# A minibinder against an Actinomycetota diguanylate cyclase

Target, a diguanylate cyclase from an Actinomycetota bacterium (possibly a single domain): MSQMDGIFSHDGVKDVLTHCASPPFFYQSLNREIALSERKGHIFSLIRIVLNMSSDYEVKIIEFSHVLRNLTRDEDLVARLGELEFTILLRGEEREAATFRKRIALHYENEIIRGISQVTVVPGEGALEILNRLDAEDLLSLS

Starting binder, 71 residues: LIPAYQAFASSREATRRLRERYDELRRAGYSSPPALTEEVGGFVKDFLGDRTDLDNAKLIAHHMVRVLRAQ

The two are predicted to dock like this:
């Protein structure tokens, strides 16, 4: 295959395998959420979850995506941004993001989740700035 | 943003030139993901022209750099 490895099949809106939001849909939603945050003052967070590679990883990411959707609200967004990577756009501050992380921990053994990181929006921050902060945040293993 | 991302990602020419540009940047000593994203963002904007603005081009580039690093 000469297409770039790591680009997943999607219809521009949803990931074909998990039906989570696709990368372009996530970026568009993030732009919209930042604009709403600036206009209305509400706070949102990004939560990045990376899974360990395994021989049955496709089955595991599908199962994991169902758990994430059950743990998130209608106003939240679950996106698959990499082969083993999910990012959640969560309406809530740092405390709500930490609560969500604890709920995930109740469902999973440490060996499935490689790590989780999170950031909460800072006023005036653009989409690229918050994504760069999320990328720089250390992945924390479940305790 | 979605149509611009799809136009870029589905183009064999765009993805081929992106790999060449990325390799040039790595050989030139760029290793920081934000620095790579800025430079690749310029390439994406140049390739897409009026089909995107620079801010959206940089978001597309952010994802593309992550894909290339994950190879």
């Amino acid at each position: 295959m000469s297409q770039m490895d790591g680009i997943f099949s999607h219809d521009g809106v949803k990931d074909v395998l998990t039906h989570c939001a696709s990368p372009p849909f996530f970026y568009q939603s993030l732009n919209r959420e930042i604009a709403l945050s600036e206009r209305k003052g509400h706070i949102f967070s990004l939560i990045r979850i990376v899974l360990n590679m395994s021989s049955d990883y496709e089955v595991k990411i599908i199962e994991f995506s169902h758990v994430l959707r059950n743990l998130t609200r209608d106003e939240d967004l679950v996106a698959r941004l990499g082969e083993l990577e999910f990012t959640i756009l969560l309406r809530g501050e740092e405390r709500e993001a930490a609560t969500f992380r604890k709920r995930i921990a109740l469902h999973y053994e440490n060996e499935i989740i490689r790590g989780i990181s999170q950031v909460t929006v800072v006023p005036g921050e653009g989409a690229l700035e918050i994504l760069n902060r999320l990328d720089a945040e250390d992945l924390l293993s479940l305790s | 943003l979605i149509p611009a991302y799809q136009a870029f990602a589905s183009s064999r020419e765009a993805t081929r030139r992106l790999r060449e540009r990325y390799d040039e940047l790595r050989r030139a000593g760029y290793s920081s993901p934000p620095a790579l994203t800025e430079e690749v963002g310029g390439f994406v904007k140049d390739f897409l022209g009026d089909r995107t603005d620079l801010d959206n081009a940089k978001l597309i580039a952010h994802h593309m750099v992550r894909v290339l690093r994950a190879q």

The site includes target helix residues Met4, Ile7, Pro23 to Phe25, Tyr27 and a stretch from Ala127 to Asp135, plus the loop at His10 to Gly12 and strand residues Leu81 and Glu85. The binder meets it mostly with helices 1 and 4.

All structures and binding effects described here are computed, not measured. Each step swaps binder residues in the reference, meaning the best design so far.

## Helix 4 and the binder's N-terminus

Step 1 is L1D/L59A. Leu1, at the binder's tip, rests on target Pro24 and Tyr27, and Leu59 in helix 4 on target Tyr27, Ala127 and Leu128. The predicted consequence is much weaker binding. No reliable pose emerges, perhaps because two nonpolar contacts go at once.

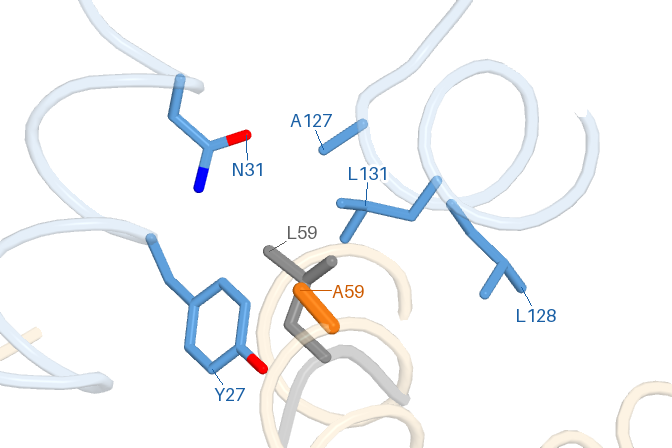
L59A by target Tyr27, Ala127 and Leu128, with the old side chain gray, the new one orange and target residues blue. Here and below, any dashes link polar atoms that lie close in one sampled model; a bond that most other predictions lack is treated as absent in the text.

Step 2 is E38L/L68I. Glu38 in helix 3 only grazes target Leu128, as Leu68 in helix 4 does target Met4. For complex formation, the prediction is little difference, and the reference stays. Ile68 settles against Met4 while Leu38 remains marginal, so these edge contacts seem to add little.

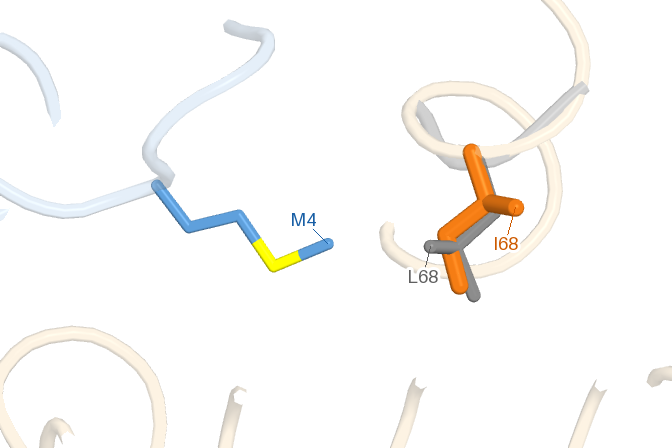
L68I beside target Met4.

Step 3 is Y5H/R19Y. Tyr5 in helix 1 lies against target His10, Pro23 and Pro24, and Arg19 in helix 2 against target Met4. As a result of the swaps, predicted affinity falls sharply. His5 keeps only Pro24, and Tyr19 finds no lasting partner. A smaller, more polar ring may cover the prolines poorly.

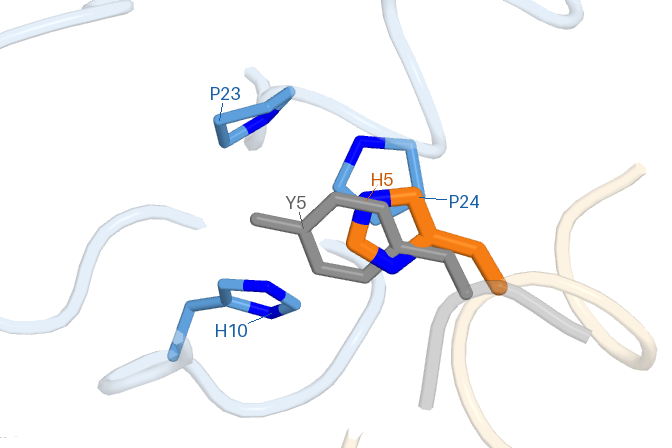
Y5H with target His10, Pro23 and Pro24.

Step 4 is Q6D/L59E. Gln6 in helix 1 touches target Gly12, and Leu59 sits among target Tyr27, Ala127 and Leu128. The variant's modelled grip loosens. Asp6 only brushes the loop, while Glu59 gives up Ala127 and hydrogen-bonds to target Asn31. That bond may not repay placing a charge on a nonpolar patch.

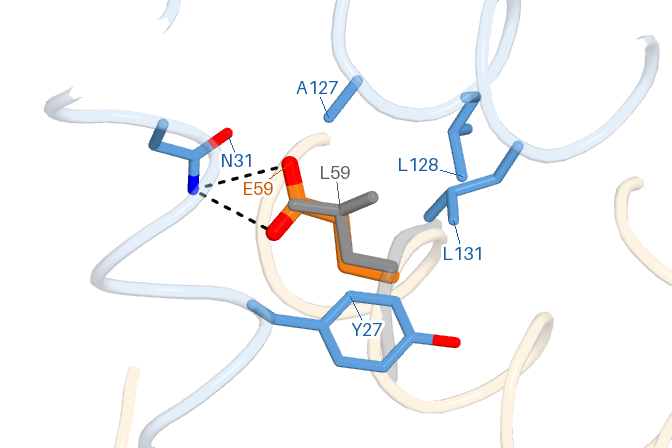
L59E among target Tyr27, Asn31, Ala127 and Leu128.

Step 5 is H63E/M64L, both in helix 4. His63 leans on target Pro23 and Tyr27, and Met64 skims target Met4 and Ile7. Against the reference, the pair is predicted to leave a far poorer binder. Glu63 retains the packing and hydrogen-bonds to Tyr27, Leu64 skims only Ile7, and binder Val67 loses Met4. Partly burying a carboxylate may be costly.

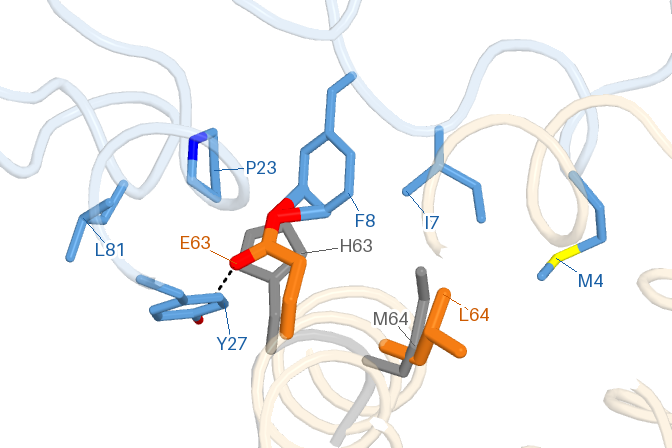
H63E/M64L near target Met4, Ile7, Pro23 and Tyr27.

Step 6 is Y5A alone, removing the ring that touches target His10, Pro23 and Pro24. The expected consequence is weakened binding. Ala5 reaches only Pro24, and binder Arg66 loses its salt bridge to target Asp135. This single swap shows that the side chain contributes, probably by covering the prolines.

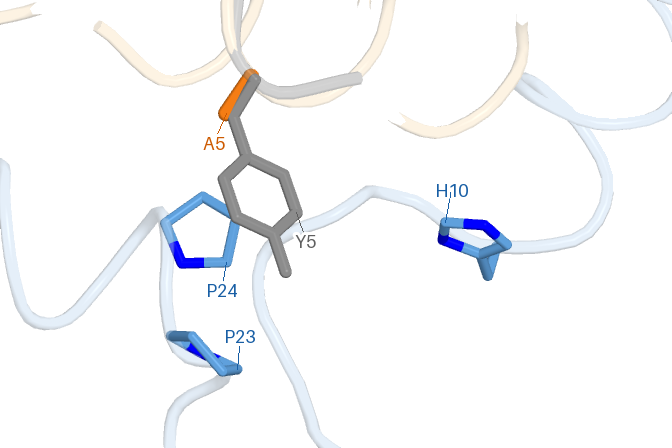
Y5A with target His10, Pro23 and Pro24.

Step 7 is T15K/H62I. Thr15 in helix 2 touches target Met4. His62 in helix 4 hydrogen-bonds to target Tyr27 and Asp135 while resting on Leu128 and Leu131. Complex formation suffers a large predicted loss. Lys15 adds a salt bridge to target Asp5, but Ile62 keeps only the leucine contacts. The histidine's polar bonds are plausibly what is missed.

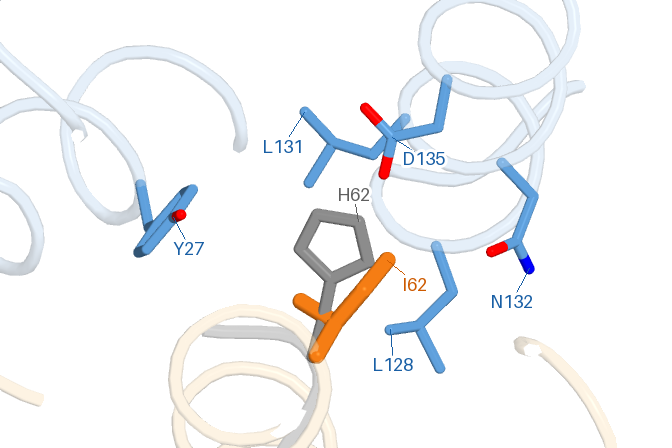
H62I among target Tyr27, Leu128, Leu131 and Asp135.

Step 8 is N56D/H63Q, both in helix 4. Asn56 hydrogen-bonds to target Asn31, and His63 leans on target Pro23 and Tyr27. As a result of the swaps, predicted affinity increases, and this design becomes the reference. Asp56 hardly meets Asn31, whereas Gln63 keeps the packing and hydrogen-bonds to Tyr27 and the target Leu81 backbone. Unlike glutamate, its neutral amide can donate to a backbone carbonyl. That is the likelier explanation, though neither swap is tested alone.

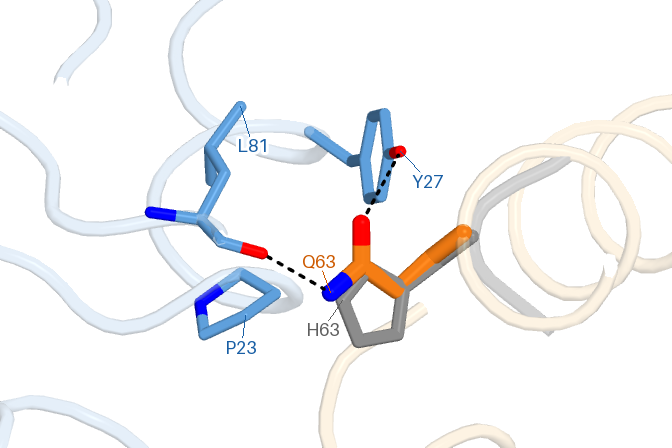
H63Q with target Pro23, Tyr27 and Leu81.

Step 9 is L1I/L59V. Both leucines touch target Tyr27, and Leu59 also reaches target Ala127 and Leu128. The modelled grip slackens. Ile1 adds target Gln28, Val59 retains only Tyr27, and binder His62 loses its bond to that tyrosine. The β-branched replacements may fit less well around the ring.

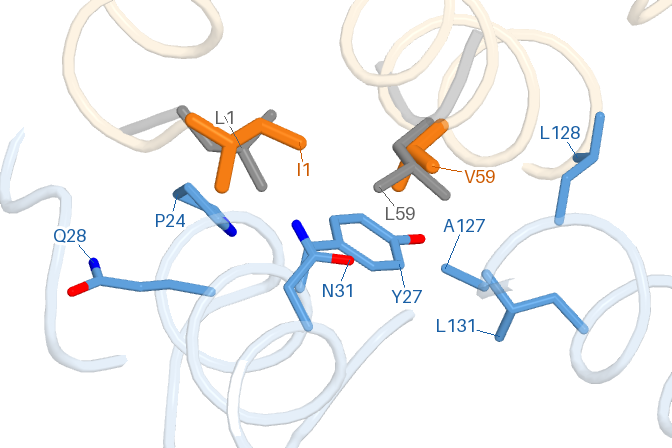
L1I/L59V around target Tyr27, Gln28, Ala127 and Leu128.

## Helix 3 and the patch around target Leu128

Step 10 is T37Q/L59A. Thr37 in helix 3 touches target Leu128, which Leu59 contacts along with Tyr27 and Ala127. The pair is predicted to leave binding about unchanged, and the reference stands. Ala59 keeps only Tyr27, but binder Gln37 and His62 hydrogen-bond to target Asn132, and binder Arg66 regains target Asp135. These bonds may offset the lost packing. Leu59 is thus replaceable in some settings, which suggests L1D shares responsibility for step 1.

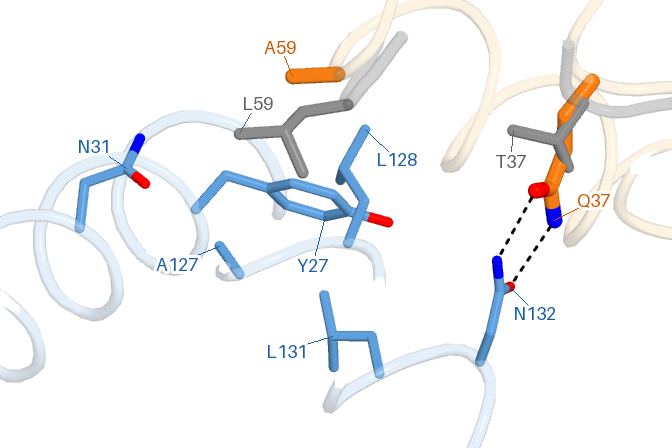
T37Q/L59A near target Tyr27, Leu128 and Asn132.

Step 11 is P34L/D56Y. Pro34 in helix 3 rests on target Asn132, and Asp56 grazes target Asn31. The computed consequence is greatly weakened binding. Leu34 still meets Asn132, Tyr56 skims target Pro24 and Tyr27, and binder Leu1 and His62 lose interactions with Tyr27. The added bulk may disturb that cluster, or the proline may help shape helix 3.

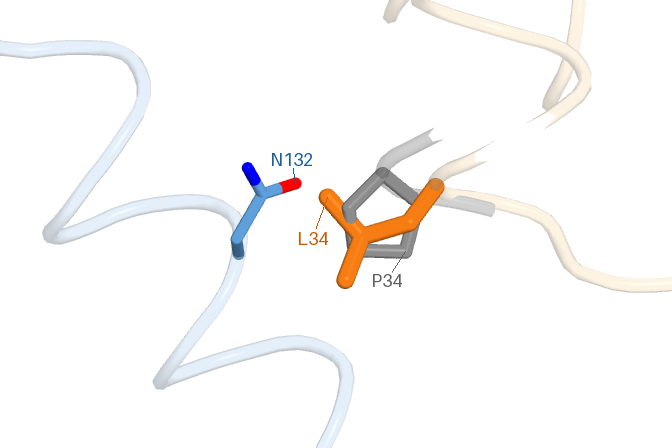
P34L beside target Asn132.

Step 12 is P34R/L68Y. Pro34 touches target Asn132, and Leu68 now lies against target Met4. The effect on complex formation is a large predicted loss. Arg34 keeps Asn132, while Tyr68 has no stable contact. These changes explain little, though both proline replacements hint at a structural role.

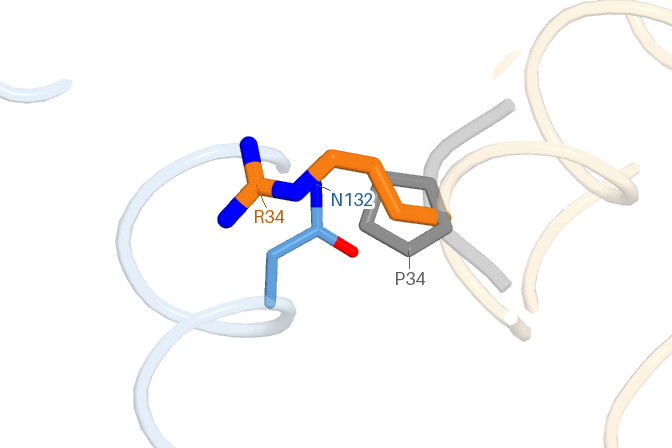
P34R beside target Asn132.

## Helix 1 and the target's His10 loop

Step 13 is I2Q/E38R. Ile2 in helix 1 nestles among target Gly12, Pro24, Phe25 and Gln28, and Glu38 grazes target Leu128. With these swaps, predicted affinity decreases. Gln2 keeps Pro24 and Phe25 and hydrogen-bonds to Gln28 and the Gly12 backbone, while Arg38 makes no lasting contact. The pocket seems to prefer nonpolar filling to extra hydrogen bonds.

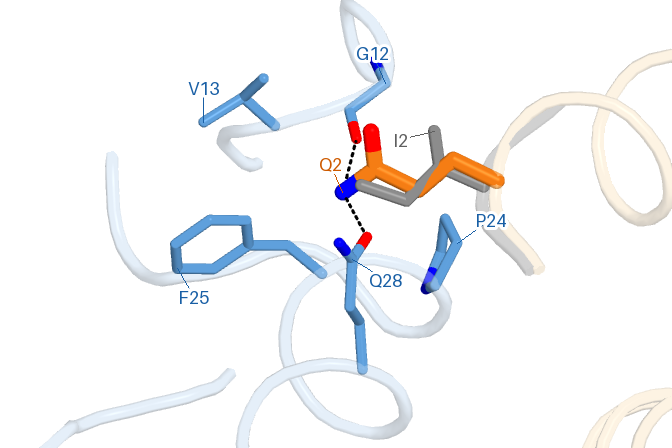
I2Q among target Gly12, Pro24, Phe25 and Gln28.

Step 14 is A9E alone. Ala9 in helix 1 only brushes target Asp5. The variant's modelled grip tightens, making it the reference. Glu9 lies against target Ile7 and His10 and hydrogen-bonds to the histidine, while binder Phe5's precursor is unchanged as Tyr5 and gains target Tyr27. The longer side chain probably reaches a partner that alanine cannot.

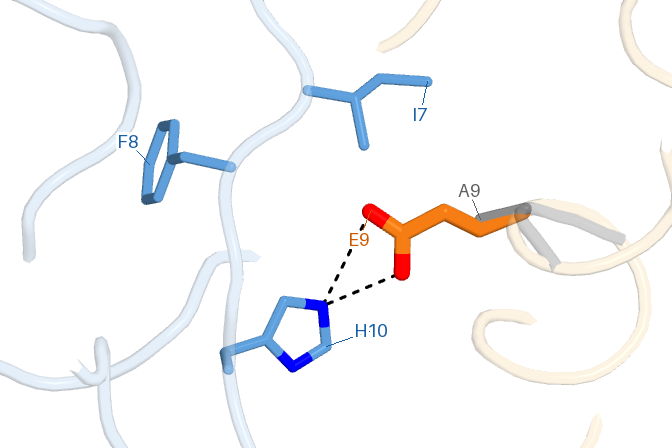
A9E with target Ile7, Phe8 and His10.

Step 15 is Y5F/R19L. Tyr5 now covers target Pro23, Pro24 and Tyr27, and Arg19 has no consistent partner. Against the reference, the pair is predicted to give a better binder, and both swaps carry forward. Phe5 keeps the same contacts, Leu19 grazes target Gln3, and binder His62 and Arg66 engage Tyr27 further. The ring apparently needs no hydroxyl, but either swap could supply the gain.

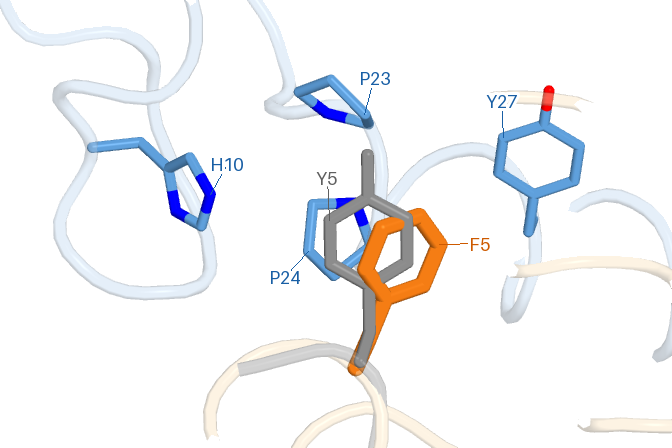
Y5F with target Pro23, Pro24 and Tyr27.

## Around target Tyr27

Step 16 is L1W/L59E. Leu1 touches target Tyr27 and Gln28, and Leu59 touches target Tyr27, Ala127 and Leu128. The predicted consequence is far weaker binding. The complex cannot be placed with confidence, so bulk at the tip and charge at position 59 are only suspects.

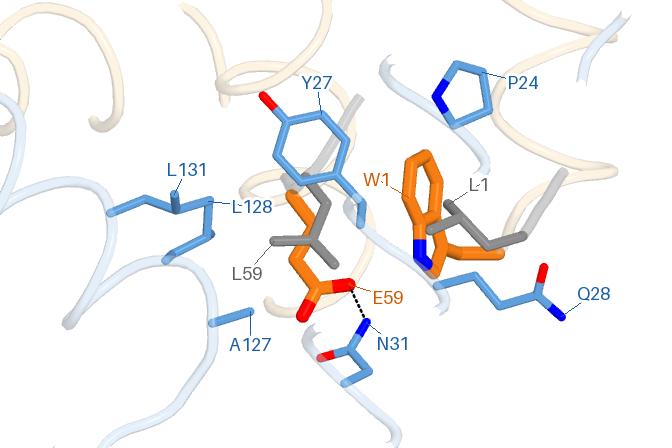
L1W/L59E around target Tyr27, Gln28, Ala127 and Leu128.

Step 17 is E9W/L59P. Glu9 hydrogen-bonds to target His10, and Leu59 spans target Tyr27, Ala127 and Leu128. Complex formation takes a heavy predicted loss. There is no dependable pose to inspect. Proline may distort helix 4, and tryptophan cannot reproduce the carboxylate's bonding.

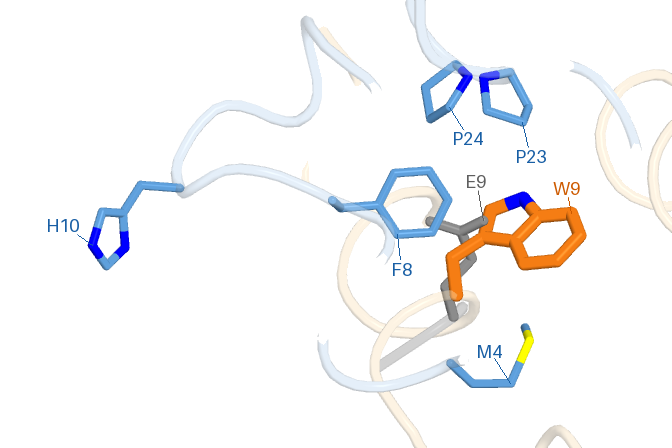
E9W near target Phe8, His10 and Pro23.

Step 18 is Q63E/V67I. Gln63 packs against target Pro23 and Tyr27 and bonds to Tyr27 and the Leu81 backbone. Val67 in helix 4 touches target Met4 and Ile7. As a result of the swaps, expected affinity drops steeply. Glu63 loses the Leu81 bond, and Ile67 trades Met4 for target Phe8. Together with step 5, this suggests that position 63 needs a hydrogen-bond donor and tolerates acid poorly.

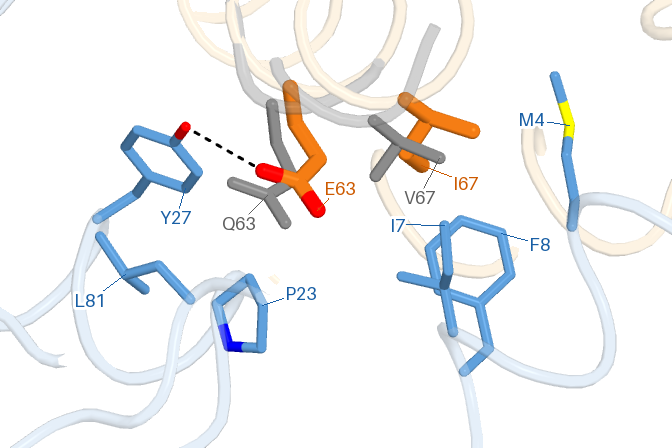
Q63E/V67I near target Ile7, Phe8, Tyr27 and Leu81.

## What the target wants

The best design overall comes from step 15 and carries Y5F/A9E/R19L/N56D/H63Q. It is predicted to bind far better than the start, with a confidently modelled interface.

Final binder: LIPAFQAFESSREATRRLLERYDELRRAGYSSPPALTEEVGGFVKDFLGDRTDLDDAKLIAHQMVRVLRAQ

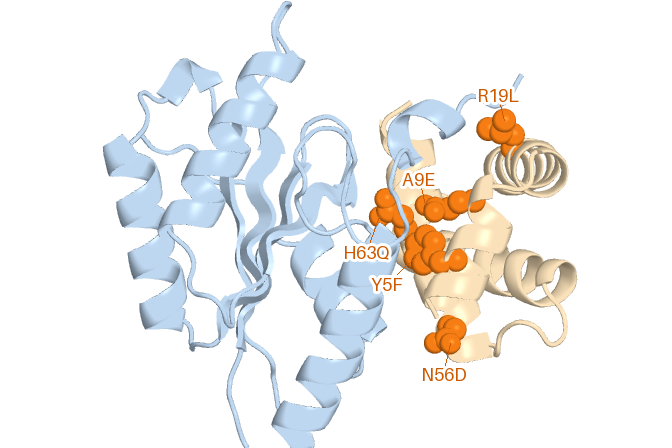
The final complex, with the target pale blue, the binder pale orange and side chains that differ from the start as orange spheres.

The predictions favor nonpolar cover around target Pro23, Pro24, Phe25 and Tyr27, supplied by binder Leu1, Ile2 and Phe5. Binder Leu59 links Tyr27 to the target's Leu128 patch, although alanine is tolerated alongside Gln37. Binder Val67 covers target Met4 and Ile7.

Favored polar residues on the binder have specific target partners: Glu9 for His10, His62 for Tyr27 and Asp135, and Gln63 for Tyr27 and the Leu81 backbone. Binder Arg66, never swapped, pairs with target Glu85.

The predictions argue against acids at binder positions 1, 59 and 63, a small or more polar residue at 5, a polar one at 2, proline within helix 4, and replacing Pro34 or His62. Most of these cautions come from paired swaps, so they are less certain than the single-swap results for Y5A and A9E.